# A nanobody against the flagellar chaperone FliS

The target was FliS, a flagellar secretion chaperone, from an unclassified member of Candidatus Tectomicrobia. The binding site was a mostly helical surface on which aliphatic and aromatic side chains lay among polar and charged ones. All structures and binding effects described here were computed, and none was measured.

Target sequence: MNARNSYAAYRDVGVKTASPVQLVVLLYEGAVKHIRKGEALLQGEDTFHEAAEHLLKAMGIITELAGVLKPHASPELARNLSGIYQYVLGLISKSLRERDPEALPEAAGIMESLGAAWREISQGAA

Starting nanobody sequence: QVQLQESGGGLVQAGGSLRLSCAASGSVISKAILGWYRQAPGKQREFVAISIGDKNYYAGSVKGRFTISRDNAKNTVYLQMNSLEPEDTAVYYCNVILGLSGYWGQGTQVTVSA

Structure prediction before any mutation:
Amino acid sequence: MNARNSYAAYRDVGVKTASPVQLVVLLYEGAVKHIRKGEALLQGEDTFHEAAEHLLKAMGIITELAGVLKPHASPELARNLSGIYQYVLGLISKSLRERDPEALPEAAGIMESLGAAWREISQGAA
Amino acid sequence: QVQLQESGGGLVQAGGSLRLSCAASGSVISKAILGWYRQAPGKQREFVAISIGDKNYYAGSVKGRFTISRDNAKNTVYLQMNSLEPEDTAVYYCNVILGLSGYWGQGTQVTVSA
């Protein structure tokens, strides 16, 4: 089975098609979950390979976010988010290279804050 | 539509401080994602600081020296820049994200002389 954590995977589970913003919220939530799991596993004994699986999945989700948003976002928004995503990817990549969870709370925090902002938009707060 | 007006840029000596302001009109920014970006000559626009909800995040190169803040009553976002270095020389852009729309100011020049 292909274990890609993508927009297509969410649609294949038979869930009623969500709006593009709602699906973005789910991707943000998935990225946060995997970053935090990877963080916890880096602090454990003999669990680096499991931590790395989660952190790599989180990076895949973040990379895919730009593509999911692009058809629905202004070029200005896409540029803003790309800069933030590159910064977060750098934090996760550093953690993987150094086997050190120090940067992961910041990475998770940024993604969680972005996801919360998008969640408010999807619920009609705007 | 959101209209953004930056101010506070200028020439300053290394080690000095500046405070940039960005006044927003046309929409309330209290729930917006707010940011500051900069672009030095010949370089791509780069992330400096972002304010999301009650949390602030900074690029590593400015962490500890720059502070983003917002004043919701004045619908304004600020960037306090301390311990400025020549490498901070750039045009600084205010940014607001509301929904699927991003808005940029026209930019304000910051020049840090050695």

Residues are numbered sequentially along each chain, without an antibody numbering scheme. Mutations always refer to the nanobody, and each variant was compared with the parent sequence, meaning the best design up to that point.

(1) Y57M was predicted to weaken binding. In CDR2, Tyr57 had packed against target Gly109, Ile110 and Ser113 while hydrogen bonding to Ser113 and the Gly109 backbone. Methionine has neither ring nor hydroxyl, a likely reason why the variant could not be placed reliably.

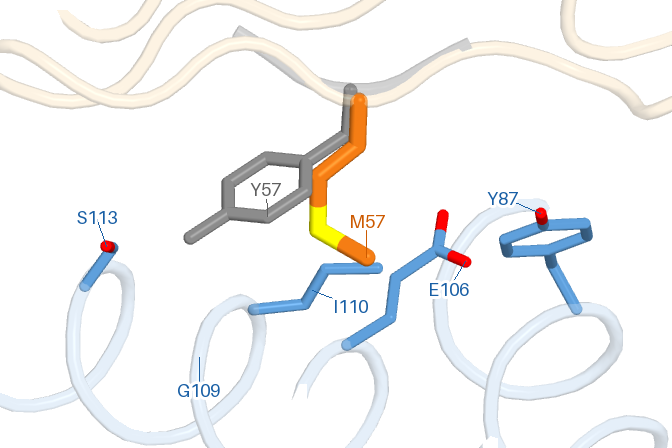
Y57M, overlaid on the parent pose near Gly109, Ile110 and Ser113, with the old side chain gray, the new one orange and target residues blue. Each close-up shows one of several predicted models, with close polar atoms joined by dashes; a bond that most other predictions lack is treated as absent in the text.

(2) Y58I+I97Y also weakened predicted binding. Tyr58 in CDR2 had made a backbone hydrogen bond to target Tyr87, and Ile97 in CDR3 had rested against target Leu77, Asn80 and Leu81. The new pose was uncertain, and neither mutation could be singled out.

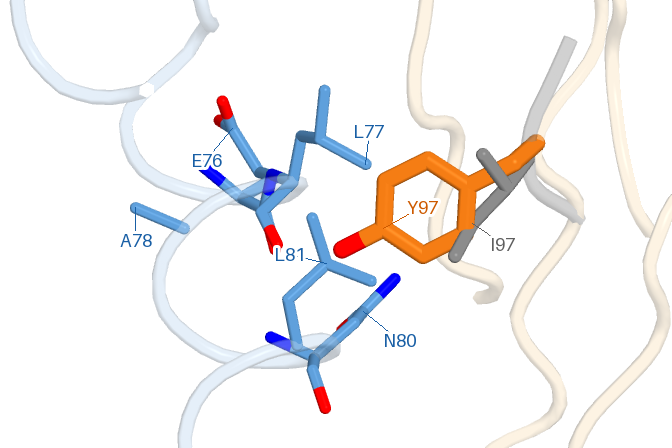
I97Y, overlaid on the parent pose beside target Leu77, Asn80 and Leu81.

(3) With I97Y+L100M, binding was predicted to weaken. These mutations altered CDR3 residues that had covered hydrophobic groups, with Leu100 lying against target Val21 and Trp118. No dependable pose emerged, and the bulky tyrosine, shared with the previous variant, was a suspect.

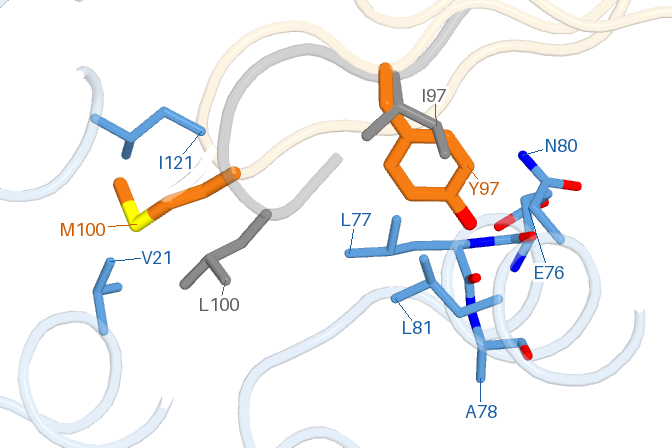
I97Y+L100M, overlaid on the parent pose near target Val21, Leu77 and Leu81.

(4) G102K was predicted to weaken binding. The backbone of Gly102 in CDR3 had hydrogen bonded to target Ser74. A long, charged side chain may have disturbed this close approach, although the model was too uncertain to show it.

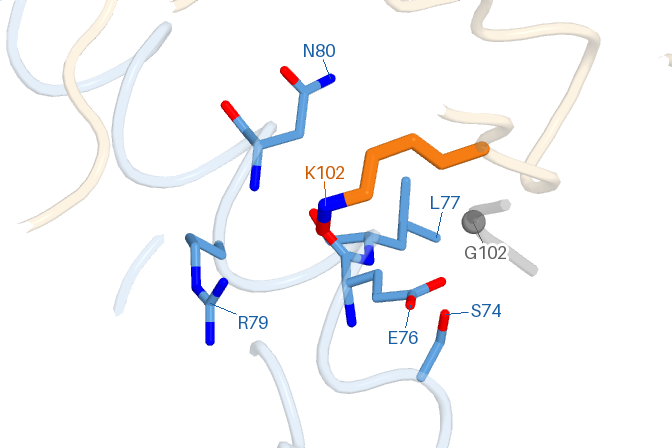
G102K beside target Ser74, Glu76 and Leu77.

(5) G102A likewise gave weaker predicted binding, with no trustworthy pose. Since even a methyl group was unfavorable, lysine's charge was probably not the whole problem. The loop may have needed glycine's small size or backbone freedom near target Ser74.

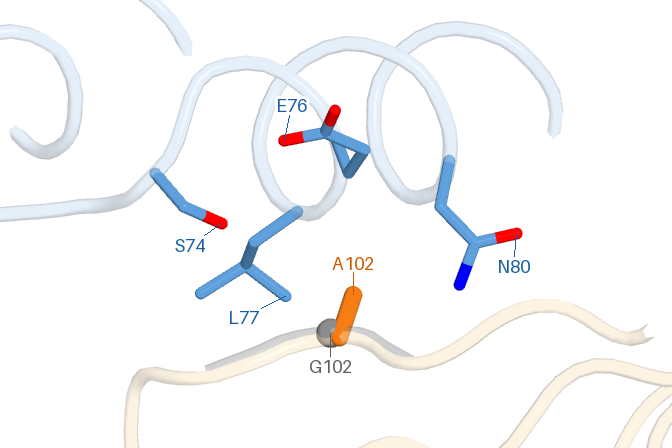
G102A beside target Ser74, Glu76 and Leu77.

(6) For K55T, the prediction was weaker binding. Lys55 in CDR2 had only grazed target Ser113, yet the threonine variant had no well-defined placement. So marginal a contact did not explain the result.

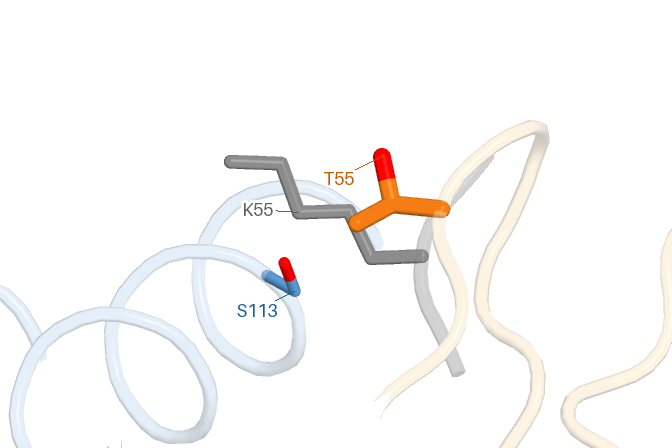
K55T near target Ser113.

(7) L100P was predicted to weaken binding and left the pose in doubt. Proline restricts the backbone and has less reach than leucine, so it may have reshaped CDR3 or withdrawn hydrophobic cover from target Val21 and Trp118.

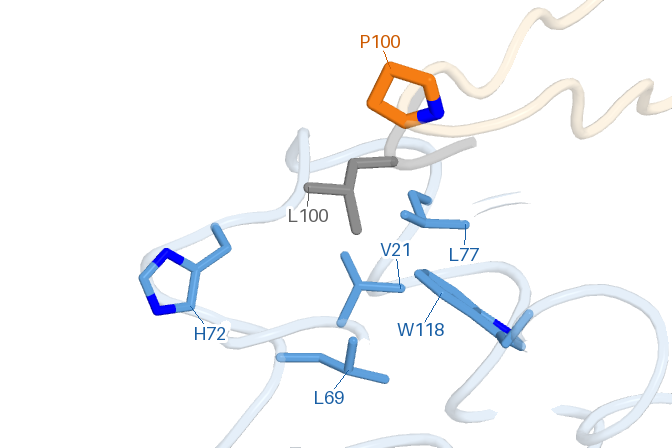
L100P, overlaid on the parent pose near target Val21, Leu77 and Trp118.

(8) L34V+G53R was predicted to strengthen binding and became the parent sequence. Position 34 in CDR1 had no persistent target contact before or after. In CDR2, where Gly53 had also made none, Arg53 lay against target Ala116 and formed a salt bridge with Glu120. This charge pairing was a plausible source of the gain, but the mutations were not tested separately.

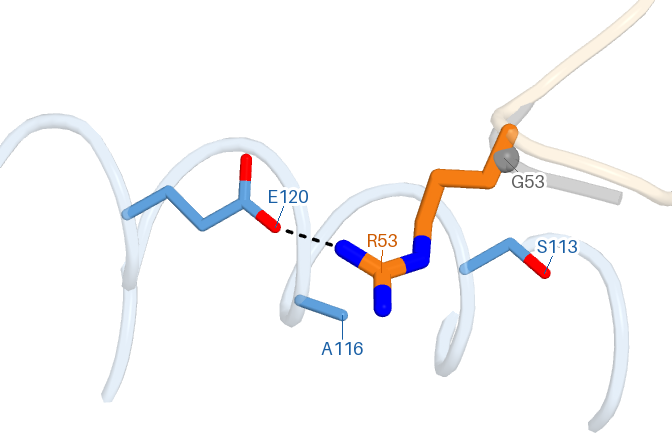
G53R with target Ser113, Ala116 and Glu120.

(9) I52Q+I97K weakened predicted binding sharply, and no reliable complex was obtained. Ile52 in CDR2 had packed against target Ser113 and Leu114, and Ile97 against Leu77, Asn80 and Leu81. Polar or charged groups would be costly to bury against these leucines, though each mutation's share was unknown.

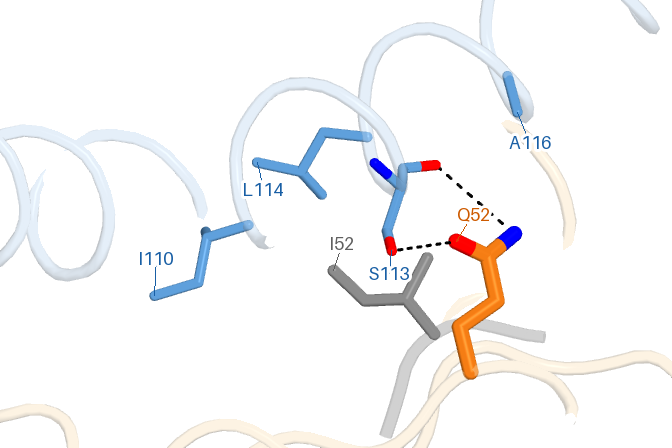
I52Q near target Ile110, Ser113 and Leu114.

(10) A large weakening of binding was predicted for I52L+Y58E+G102D. The mutations changed the side-chain shape against target Ser113 and Leu114 and put acids at the backbone contacts with Tyr87 and Ser74. The pose was unresolved. Losing Gly102 had already proved unfavorable, but the other mutations could also have contributed.

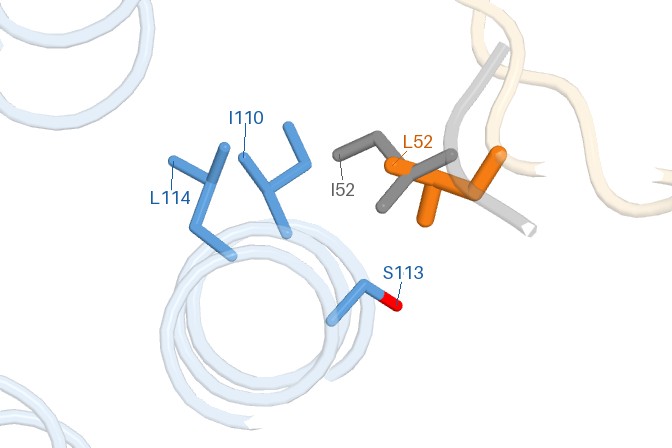
I52L, overlaid on the parent pose beside target Ile110, Ser113 and Leu114.

(11) L100M left predicted binding essentially unchanged and was not retained. In this parent, Leu100 touched target Val21, Leu77 and Trp118 and shared a backbone hydrogen bond with Ser74. Methionine kept Val21 and Trp118, gave up the other contacts and reached His72, apparently an even exchange for a flexible hydrophobic side chain.

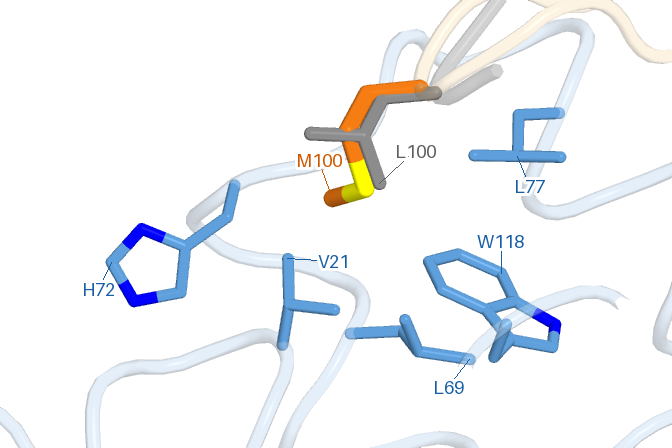
L100M among target Val21, His72, Leu77 and Trp118.

(12) L100N was predicted to weaken binding, and its placement was uncertain. Asparagine is close to leucine in size but carries a polar amide. Taken with the proline and methionine variants, this suggested that the patch around target Trp118 preferred an extended nonpolar side chain.

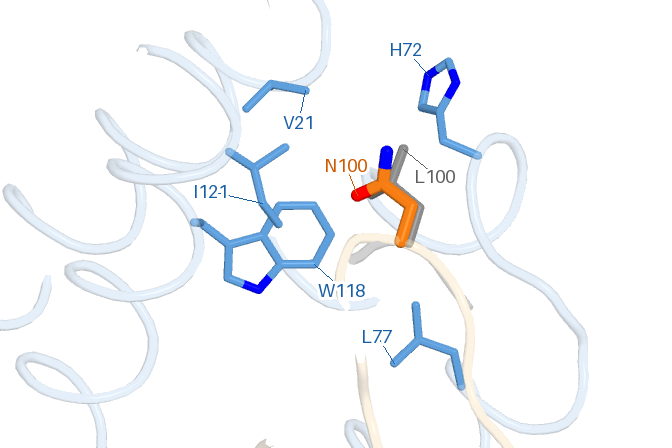
L100N near target Val21, Leu77 and Trp118.

(13) Y58R made no appreciable difference to predicted binding, so the parent sequence stood. Arg58 preserved the hydrogen bond to target Tyr87, as a backbone interaction can when the side chain changes. The salt bridge between framework Lys63 and target Glu106 disappeared without an evident net cost.

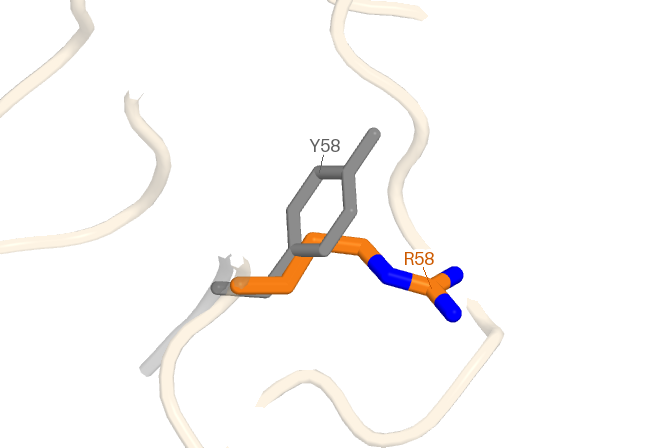
Y58R, with no target residue near enough to be drawn.

(14) Y57S was predicted to weaken binding greatly and gave no credible pose. Serine kept a hydroxyl but probably could not reach target Gly109 and Ser113 or cover Ile110. With the methionine result, this implied that tyrosine's ring and distant hydroxyl worked together.

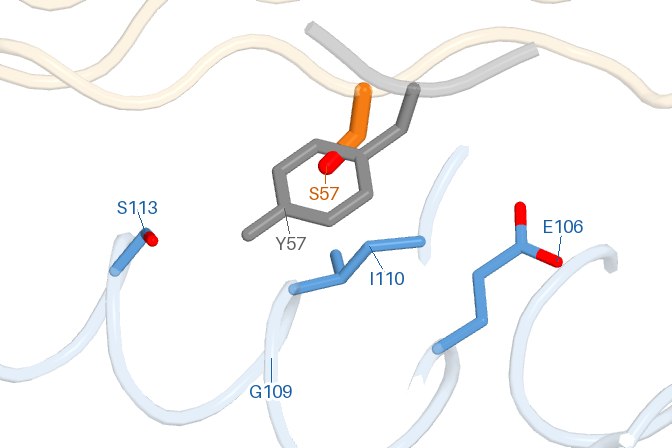
Y57S near target Gly109, Ile110 and Ser113.

(15) N95T was predicted to strengthen binding greatly and was carried forward. At the base of CDR3, Asn95 had only packed against target Asn80 in the parent, whereas Thr95 hydrogen bonded to it. Framework Tyr37 also gained a hydrogen bond to Asn80, while Trp104 lost its own and Gly102 lost its bond to Ser74. The short, branched threonine may have allowed a better arrangement of polar groups around Asn80.

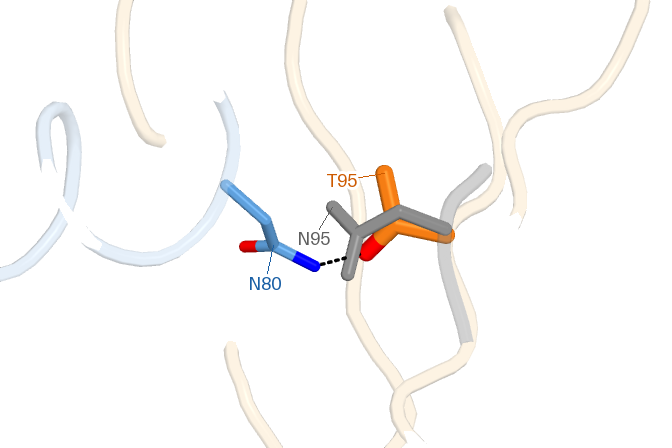
N95T beside target Asn80.

(16) L100M, on the new parent sequence, again left predicted binding about the same and was set aside. Leu100 had packed against target Trp118, and methionine kept that contact while adding His72. The extra reach brought no evident benefit.

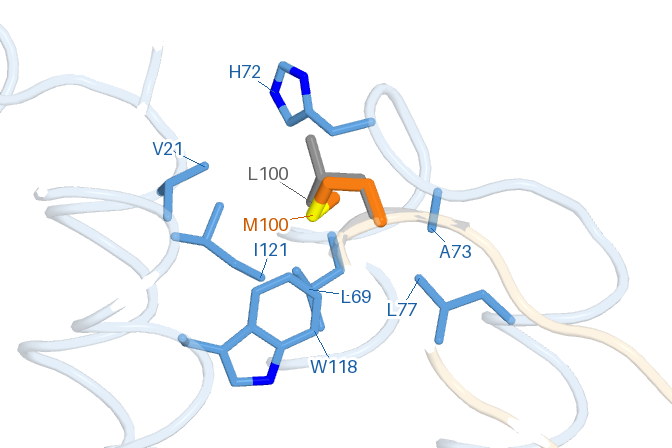
L100M near target His72, Leu77 and Trp118.

(17) I97Y alone produced a large predicted weakening of binding. Isoleucine had fitted against target Leu77, Asn80 and Leu81, and the tyrosine variant could not be positioned with confidence. The large, hydroxyl-tipped ring probably suited this surface poorly, which could also account for variants 2 and 3.

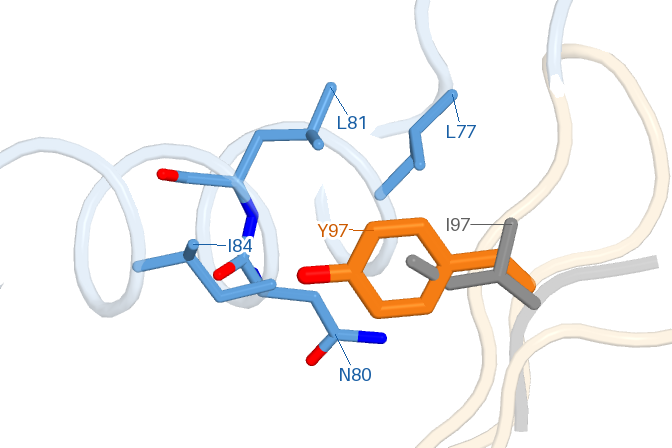
I97Y beside target Leu77, Asn80, Leu81 and Ile84.

(18) I50F+R53S+I97Q was predicted to weaken binding markedly. In CDR2, Phe50 extended the contact with target Ile84 to Ile110 and Leu114, but Ser53 lost the salt bridge to Glu120. Gln97 retained only Leu77. The side-chain hydrogen bonding of target Asn80 to Tyr37 and Thr95 also vanished, although Thr95 still packed there and the backbones of Leu100 and Gly102 regained bonds to Ser74. The losses appeared to outweigh the gains, with no single mutation clearly responsible.

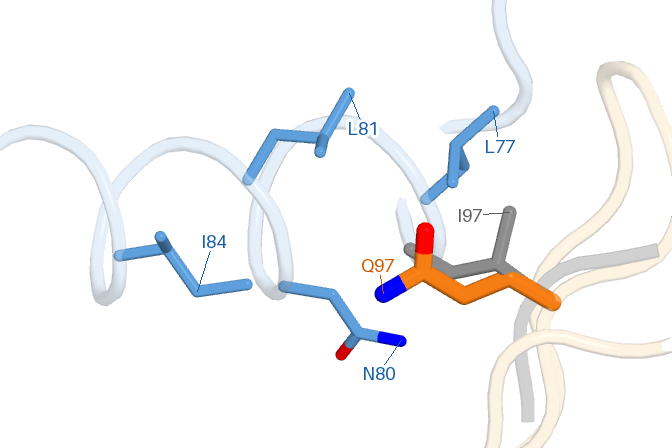
I97Q beside target Leu77, Asn80, Leu81 and Ile84.

(19) A32G+I52W+Y58I was predicted to strengthen binding and replaced the parent sequence. Position 32 in CDR1 remained without a stable target contact. Ile52 had touched target Ser113 and Leu114, whereas Trp52 spread across Ser113, Ala116, Ala117 and Glu120, and the nanobody's Ile33 picked up Leu114. Ile58 lost the backbone bond to Tyr87 and only brushed that residue and Glu106. A broad ring lying over small helical side chains could explain the gain, but its contribution was not isolated.

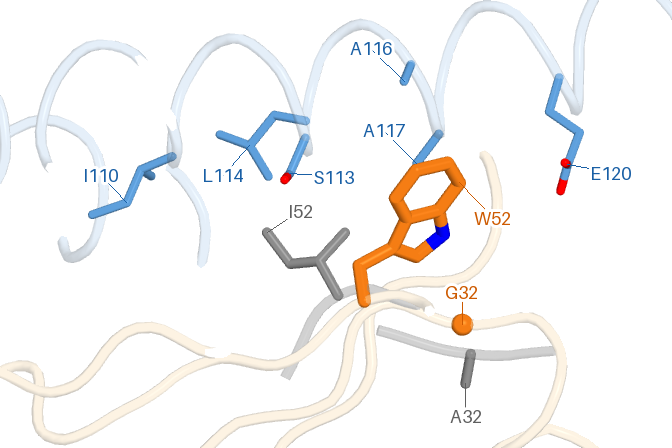
I52W+A32G, with target Ser113, Leu114, Ala116, Ala117 and Glu120.

The best design was variant 19, which carried A32G+L34V+I52W+G53R+Y58I+N95T. Its interface was modelled with confidence, and it was predicted to bind far more strongly than the starting nanobody.

Final nanobody sequence: QVQLQESGGGLVQAGGSLRLSCAASGSVISKGIVGWYRQAPGKQREFVAISWRDKNYIAGSVKGRFTISRDNAKNTVYLQMNSLEPEDTAVYYCTVILGLSGYWGQGTQVTVSA

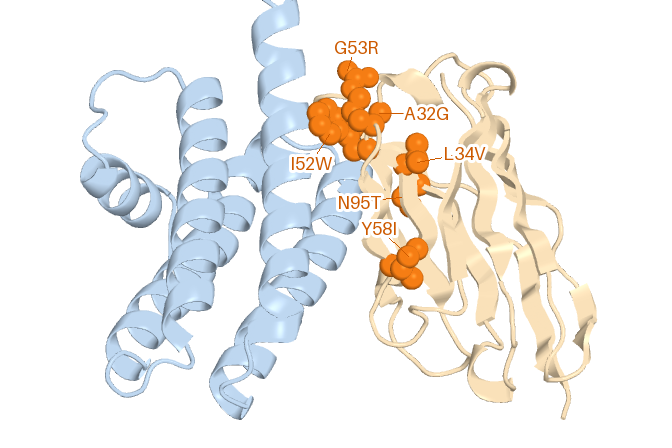
The final complex, with FliS pale blue, the nanobody pale orange and side chains that differ from the start as orange spheres.

Overall, the predictions favored a binder that combined fitted hydrophobic packing with well-placed polar groups. Around target Asn80, they favored threonine at nanobody position 95, the only mutation to improve predicted binding on its own, supported by Tyr37 and Trp104. Beside it, target Leu77 and Leu81 suited a compact aliphatic residue, Ile97, while Trp118 accepted leucine or methionine at position 100. Nanobody Phe47 and Ile50 covered target Ile84.

Along the helix from target Gly109 to Glu120, the predictions favored tyrosine at nanobody position 57 for both packing and hydrogen bonding. Tryptophan at 52 and arginine at 53, opposite Ala117 and Glu120, were also favored, though only within combined mutations. Position 58 tolerated different side chains.

The changes to avoid were tyrosine at 97, proline or asparagine at 100, threonine at 55, and replacement of Tyr57 or Gly102. Lysine and glutamine at 97 were also suspect, having appeared only in combinations predicted to bind far more weakly.